The starting design is an antibody Fv that sits across helices and loops of a YqcC-like domain-containing protein from Gammaproteobacteria. Every structure and binding effect described here is computed, not measured.

Target: MASHHQIESLLIDLEASLRNSGLWAAESPGAEALASTEPFAVDTMPLQGWLQFIFIPRMRVLLEAGAPMPANCAVLPVAQEAFDSVNRDLFAVIASLDKLISEA

Starting design: VH: QVQLVQSGAEVKKPGASVKVSCKAFGYTFTYFYMHWVRQAPGQGLEWVGWINPYSGGTNYAQKFQGRVTMTRDTSISTAYMELSRLRSDDTAVYYCARLPSVLFPGGGRAYWGQGTMVTVSS VL: DIQMTQSPSSVSASVGDRVTIACRASQSILDSLNWYQQRPGKAPQLLIYAASRLQSGVPSRFSGSGSGTDFTLTINSLQPEDFATYYCQQDLGQRVTFGGGTKLEIK

The predicted pose of the binder on its target:
């Protein structure tokens, strides 16, 4: 319960960090891209697209439903390979999300 | 192409321990949790737990708490499951698996190792 | 933990039949439900993920439906290769649970 509020706050920060880094897209990549069966939708979109259009919306659905937090992904190592090291705020938010989700 | 390759069959006496390995190929090992699932002869699938290979964090089914330890060696992309104080009802095939997750509703396919038969007999 | 109750535990059917298998969760799991097929001596294989989405390469005679607590796997026009054991599995939270399985046998 308390961790759900912290995770909600971090999702807001994640969106802000993506916008501030110029990584937030104006339009969806479309239904076919969103239906990707590959990890992180790597075949149809860049990592920031997956964060914006799959990860954040799915997490918000879970939080809104009061559902337990998922456990099957470590996002930080993927982000460290995908994004320039100058994105320190973005990495900090992702690291906090990974920690809170893993500890929930 | 993703593949999970497990160590060979084991025969143990009650009270002993067993350690099963699972080597991952074809994907970045630290990106995905590794699950362990067992199946006693003629019985259903039973989840044992998972390990986060990046952090080393674990979560175990209540039934195995205190008897199971999951570890990994990221340098060789290998996960391990050790079960201690073995009983005859621990006789089962033990699978490692990368399972679907909520973070990958359209992705994150399921991949299973070939299974490791562990026989506990006196 | 979220219990998954699967029924029936076994079913006898003929090639060409339509079979339905039910899975019930002890609490809402939204659409976080997967279906597996397991043939004797083999590891399980994913058929359906996210309640209703067919895994690549799985024949279209398989379908999944449901949300919340009640889920169904349907096999239309059974083929000889479909005689196997079927498991549902929830992945909503930190812990995974499987249904007890349904053995589909040739009549």
């Amino acid at each position: 319960m308390a961790s759900h509020h912290q995770i909600e706050s971090l999702l807001i920060d994640l969106e802000a960090s993506l916008r501030n880094s110029g990584l937030w897209a104006a339009e969806s990549p479309g239904a076919e891209a969103l239906a990707s069966t590959e990890p992180f939708a790597v075949d149809t979109m860049p990592l920031q697209g997956w964060l914006q259009f799959i990860f954040i919306p799915r997490m918000r659905v879970l939080l809104e439903a009061g559902a337990p937090m998922p456990a099957n992904c470590a996002v930080l190592p993927v982000a460290q390979e995908a994004f320039d090291s100058v994105n320190r705020d973005l990495f900090a938010v992702i690291a906090s999300l990974d920690k809170l989700i893993s500890e929930a | 192409q993703v593949q999970l390759v497990q160590s060979g069959a084991e025969v143990k006496k009650p009270g002993a321990s067993v350690k099963v390995s699972c080597k991952a190929f074809g994907y970045t090992f630290t990106y995905f949790y590794m699950h362990w699932v067992r199946q006693a002869p003629g019985q259903g699938l039973e989840w044992v737990g998972w390990i986060n290979p990046y952090s080393g964090g674990t979560n175990y089914a209540q039934k195995f708490q205190g008897r199971v330890t999951m570890t990994r060696d990221t340098s060789i992309s290998t996960a391990y499951m050790e079960l201690s104080r073995l009983r005859s009802d621990d006789t089962a095939v033990y699978y490692c698996a990368r399972l679907p997750s909520v973070l990958f509703p359209g992705g994150g396919r399921a991949y299973w190792g070939q299974g490791t038969m562990v026989t506990v007999s006196s | 933990d979220i219990q998954m109750t699967q029924s029936p535990s076994s079913v006898s059917a003929s090639v060409g039949d339509r079979v339905t298998i039910a899975c019930r969760a002890s609490q809402s799991i939204l659409d976080s439900l997967n279906w597996y097929q397991q043939r004797p001596g083999k590891a399980p294989q994913l058929l359906i993920y996210a309640a209703s989405r067919l895994q690549s390469g799985v024949p279209s005679r398989f379908s999944g439906s449901g949300s919340g607590t009640d889920f169904t796997l349907t096999i239309n026009s059974l083929q000889p290769e479909d005689f196997a054991t079927y498991y549902c599995q929830q992945d909503l939270g930190q812990r995974v649970t499987f249904g007890g399985g349904t053995k589909l046998e040739i009549k």

Numbering runs sequentially along each chain. Binder residues are marked heavy or light, and all others are the target's. The third heavy loop lays heavy V102, L103 and F104 on a largely nonpolar surface that includes target F40, W50, F55 and P70. Heavy Y33 and light Q94 meet the target loop around A71, while salt bridges join heavy R109 to target E38 and light D31 to target R58. Each step mutates the parent, the best design so far.

## Step 1: heavy 30

Heavy T30I replaces a threonine that only grazes target A74. The mutation is expected to enhance affinity and enters the parent. Isoleucine adds just a glancing contact with target P77, but heavy Y31 and Y33 gain backbone hydrogen bonds to target A74 and N72. The benefit may lie in how the loop settles.

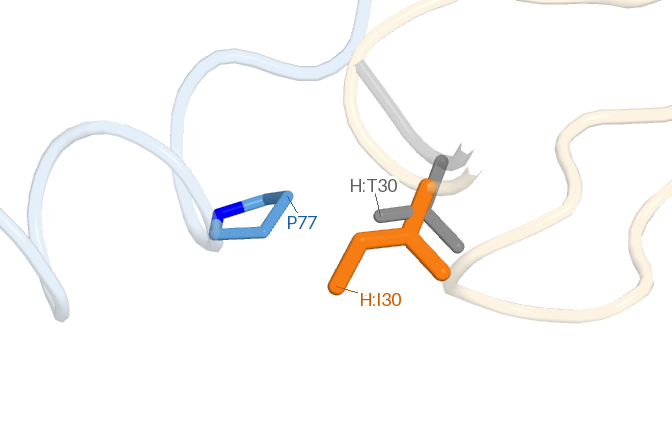
Heavy T30I beside target P77, with the old side chain gray, the new one orange and the target blue. Each close-up shows one of several predicted models, with close polar atoms joined by dashes; the text counts only contacts that most of the models share.

## Step 2: heavy 104

Heavy F104G removes a ring resting on target P39, F40, W50 and C73. A predicted loss follows, and the parent stays. Glycine merely brushes target W50 and N72, and the backbone bonds just gained disappear. Lost packing and a looser loop plausibly both contribute in this parent.

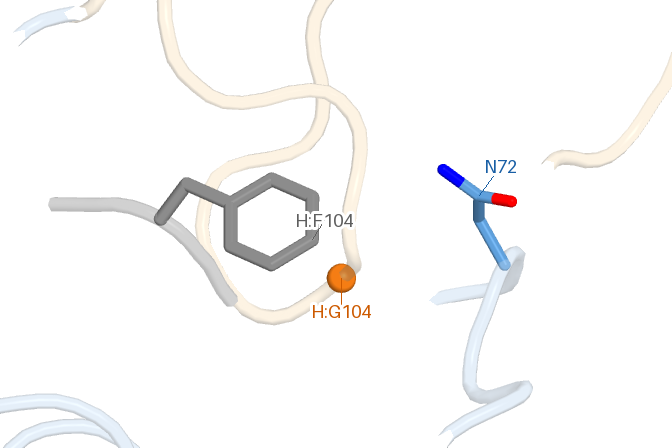
Heavy F104G near target N72, with the old binder overlaid on the new pose.

## Step 3: heavy 54

Heavy Y54L exchanges a tyrosine lying against target L76 and P77. The predicted loss is large. No reliable complex emerges, so contacts cannot explain it, although a flat aromatic ring often fits proline better than branched leucine does.

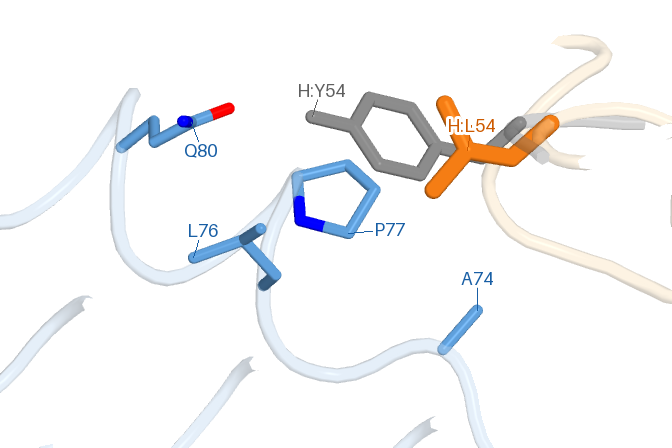
Heavy Y54L with target A74, L76, P77 and Q80.

## Step 4: heavy 107

Heavy G107K puts a long, charged side chain where glycine skims target S36 and T37. This is expected to reduce affinity sharply, and the binder's placement becomes uncertain. The loop may need glycine's small size or backbone freedom.

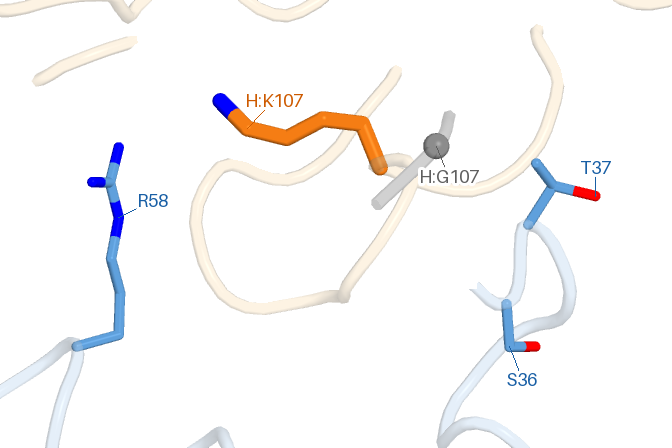
Heavy G107K with target S36, T37 and R58.

## Step 5: heavy 103

Heavy L103R changes a leucine nestled against target F55, P70 and C73. The result is a large predicted loss, without a dependable pose. Burying a positive charge in this nonpolar patch, near target R58, is probably costly.

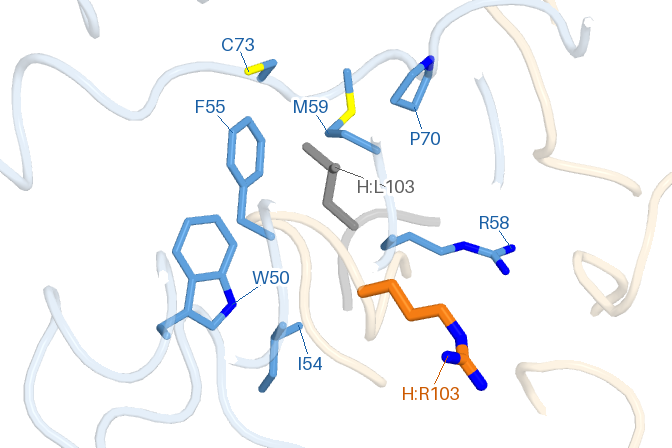
Heavy L103R among target F55, R58, M59, P70 and C73.

## Step 6: heavy 101

Heavy S101P replaces a serine that contacts target N72 and hydrogen-bonds to the backbone of A71. Predicted affinity falls. Proline loses that bond and scarcely reaches target N72, and the backbone bonds from step 1 also go. Its rigid ring, lacking any hydrogen-bond donor, may unsettle this polar network.

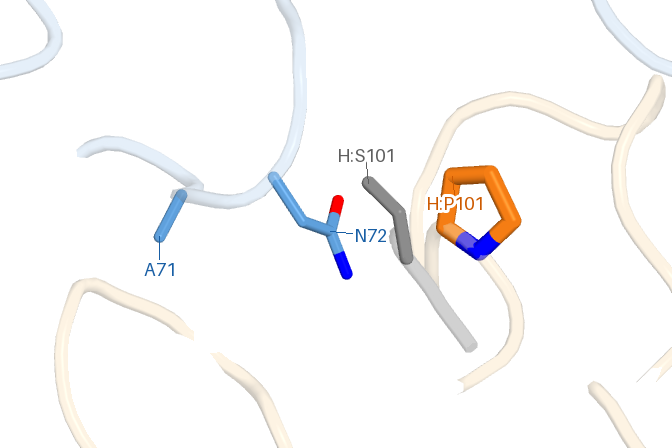
Heavy S101P beside target A71 and N72.

## Step 7: both chains

Heavy M34I and V102I come with light Q55A and V96F. Of the old residues, only heavy V102 steadily engages the target, touching P70 and bonding through its backbone to target R58. The set brings a predicted gain and becomes the parent.

Heavy I102 keeps those contacts, light F96 now reaches target A71, and the other two still make no steady contact. The larger ring may fill a gap, offsetting the loss of step 1's backbone bonds, but no mutation can be credited alone.

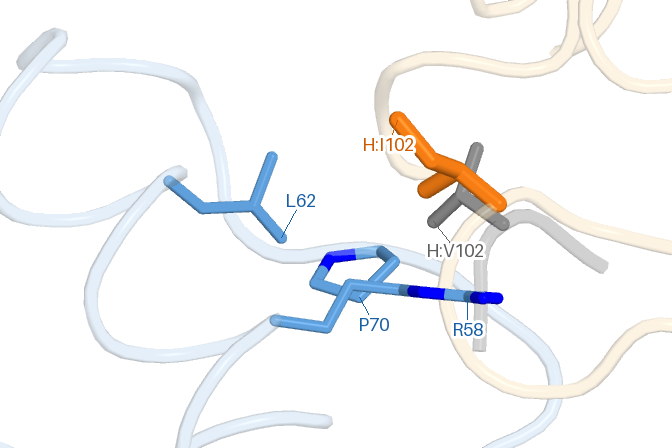
Heavy V102I with target R58, L62 and P70.

## Step 8: heavy 31 and 104

Heavy Y31F trims the hydroxyl from a ring on target P77 and V78, while heavy F104G removes a ring now touching target F40, W50, N72, C73 and V75. Together they are expected to enhance affinity, and both are carried forward.

Heavy F31 adds target E81 to its contacts. Glycine touches little, but heavy P105 settles against target F40 and N72, perhaps standing in for the missing ring. Heavy F104G alone gives a predicted loss in step 2, so either its partner or the changed parent may make the difference.

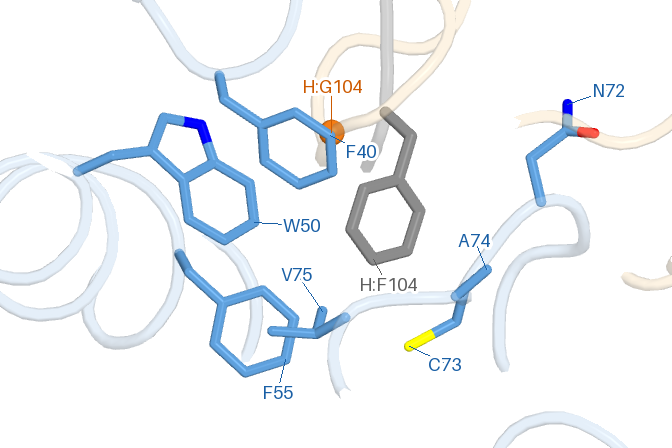
Heavy F104G with target F40, W50, N72, C73 and V75.

## Step 9: light 93 and 94

Light G93W and Q94Y introduce aromatics. The glycine shares a backbone hydrogen bond with target A71, and the glutamine bonds to the backbone of target M69, P70 and I101. Predicted affinity drops steeply. Both rings lean on target P68, and tyrosine also on A104, but this packing apparently cannot replace the lost hydrogen bonds.

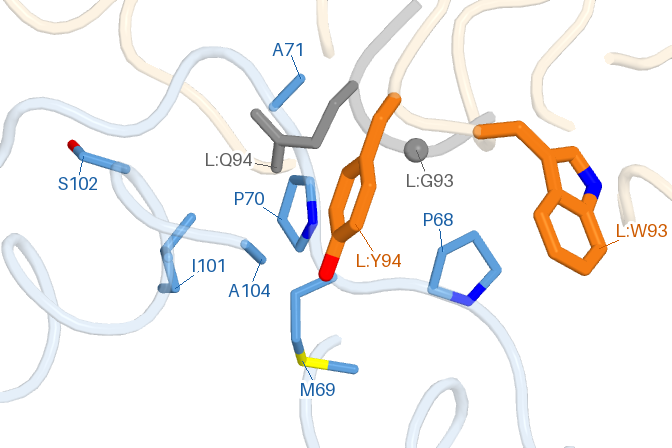
Light G93W and Q94Y near target P68 to A71, I101 and A104.

## Step 10: both chains

Heavy S101N and G104P alter residues that touch target N72 and graze F40 and W50, respectively. Light D31E lengthens the partner of target R58, and light F96V removes the ring on target A71. The combination gives a large predicted loss. Proline gains packing on target W50, N72 and C73, but the salt bridge and ring contact vanish. Either could matter, and the causes cannot be separated.

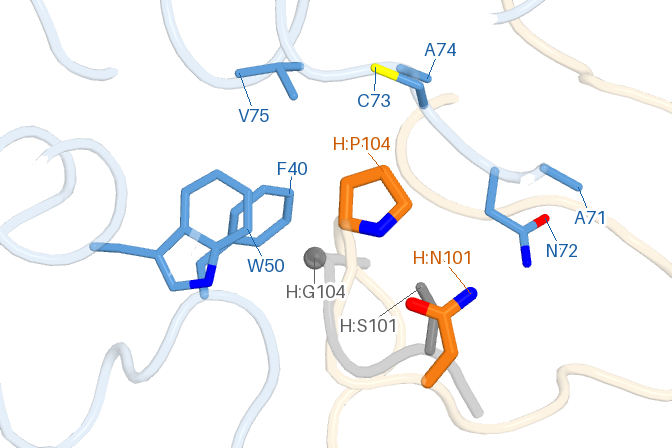
Heavy G104P and S101N with target F40, W50, N72 and C73.

## Step 11: light 93

Light G93V changes only the glycine bonded to the backbone of target A71. It is expected to reduce affinity greatly. Valine meets target P68, but the backbone bond is lost, as with tryptophan in step 9. A bulky side chain here seems to prevent the backbones from pairing.

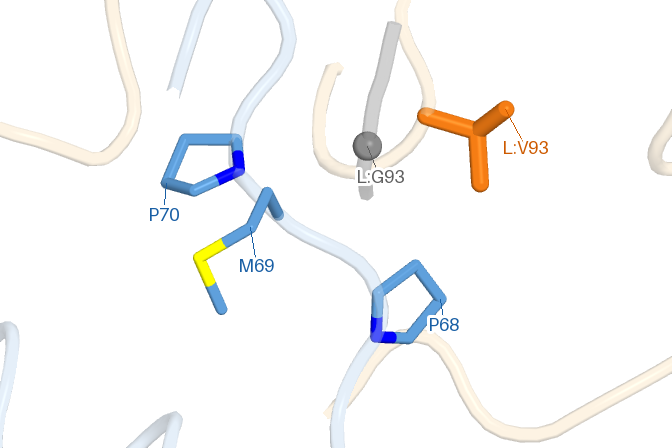
Light G93V beside target P68, M69 and P70.

## Step 12: across the heavy loops

Heavy H35L, Y54M, I102W and G104L arrive together. In the parent, histidine hydrogen-bonds to target N72, tyrosine covers L76 and P77, isoleucine meets R58, and glycine skims F40 and W50. The predicted loss is large, with no trustworthy structure to explain it. Losing the heavy 54 ring echoes step 3, though any of these mutations may contribute.

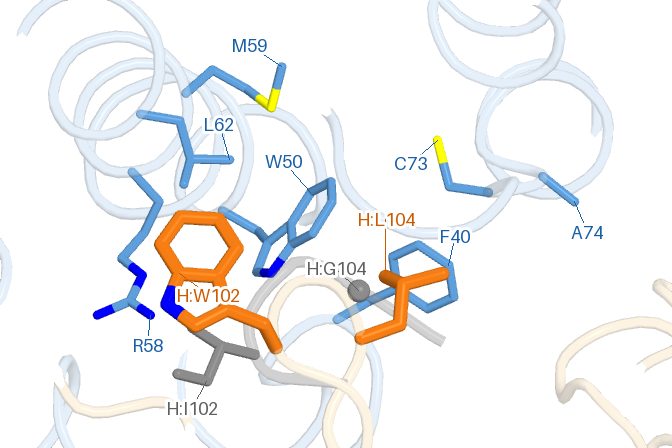
Heavy I102W and G104L with target F40, W50, R58 and L62.

## Step 13: heavy 33 and 109

Heavy Y33F alters a tyrosine that lies along target A71 to A74 and bonds to S102 and the C73 backbone. Heavy R109M removes the charge paired with target E38. Expected affinity is much lower. Phenylalanine keeps most of the packing but neither hydrogen bond, and methionine finds no steady contact. The missing polar interactions are the likely cause, in unknown shares.

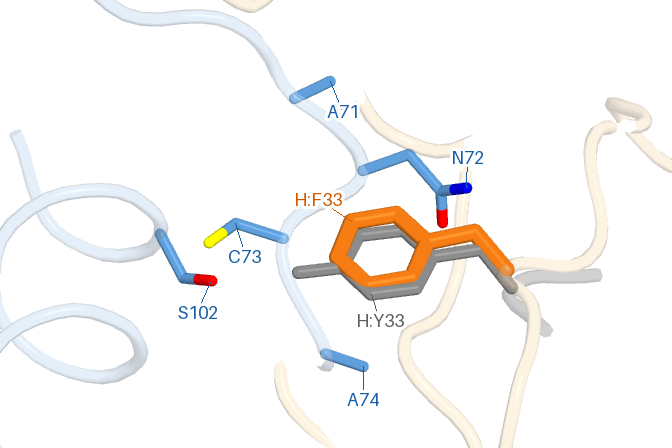
Heavy Y33F with target A71 to A74 and S102.

## Step 14: both chains

Heavy I30T, S101N and G104F accompany light S32G. Heavy S101 rests on target N72, while the other old residues only brush target P77, F40, W50 or R58. Predicted affinity is essentially unchanged, so the parent stays. Asparagine keeps the target N72 contact, light G32 has no steady partner, and the restored ring finds target I54 and R58. The mutations may each be tolerated, or their effects may cancel.

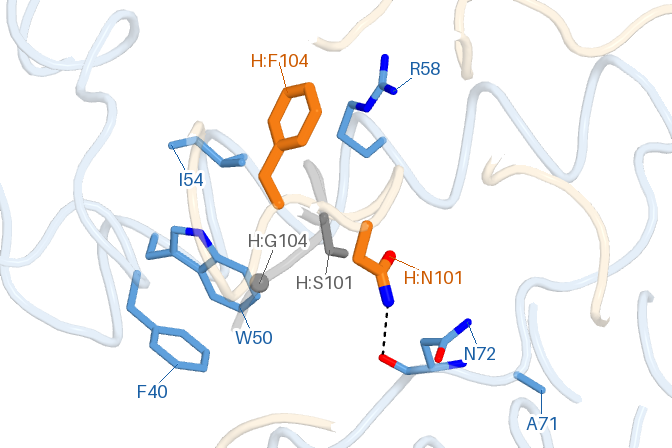
Heavy G104F and S101N with target I54, R58 and N72.

## Step 15: heavy 104 and light 94

Heavy G104M enlarges the glycine near target F40 and W50, and light Q94Y replaces the glutamine bonded to target M69, P70 and I101. A large predicted loss results, and the complex cannot be modelled reliably. As in step 9, suspicion falls on losing glutamine, though that mutation is never tested alone.

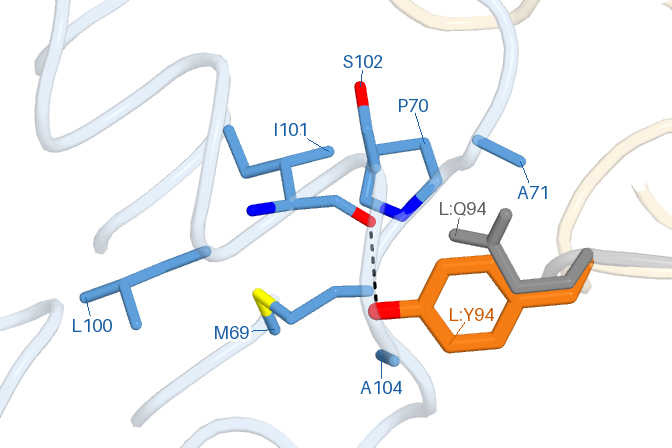
Light Q94Y with target M69, P70, A71 and I101.

## What the target wants

The best design is that of step 8, with a large predicted gain over the start and a confidently modelled interface. It carries heavy T30I, Y31F, M34I, V102I and F104G, plus light Q55A and V96F.

Final design: VH: QVQLVQSGAEVKKPGASVKVSCKAFGYTFIFFYIHWVRQAPGQGLEWVGWINPYSGGTNYAQKFQGRVTMTRDTSISTAYMELSRLRSDDTAVYYCARLPSILGPGGGRAYWGQGTMVTVSS VL: DIQMTQSPSSVSASVGDRVTIACRASQSILDSLNWYQQRPGKAPQLLIYAASRLASGVPSRFSGSGSGTDFTLTINSLQPEDFATYYCQQDLGQRFTFGGGTKLEIK

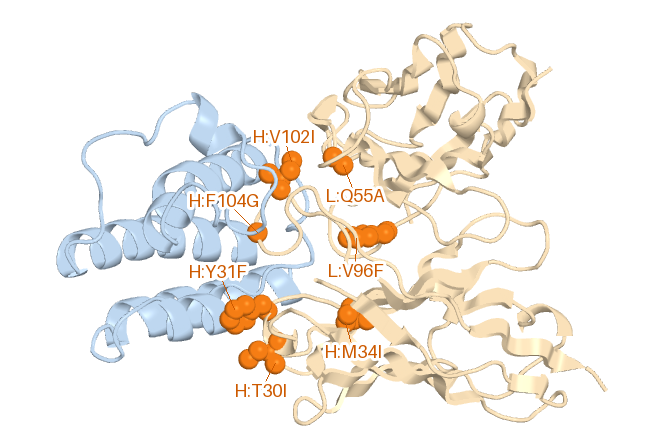
The final complex, with the target pale blue, the binder pale orange and side chains changed from the start as orange spheres.

The predictions favor close hydrogen bonding along target M69 to C73: glycine at light 93 and, judging from combined mutations, glutamine at light 94 and tyrosine at heavy 33. Heavy H35 and S101 supply polar neighbors for target N72. Around this loop, they favor nonpolar leucine at heavy 103, an aromatic at heavy 54 against target P77, and glycine at heavy 107. The salt bridges from light D31 and heavy R109 appear worth keeping, although neither is tested separately.

Isoleucine at heavy 30 is favored on its own, while heavy F31, heavy I102 and light F96 are supported only as parts of sets. The choice at heavy 104 depends on context. The predictions argue against bulk at light 93, proline at heavy 101, positive charge at heavy 103, lysine at heavy 107, and trading hydrogen bonds to the target backbone for extra packing.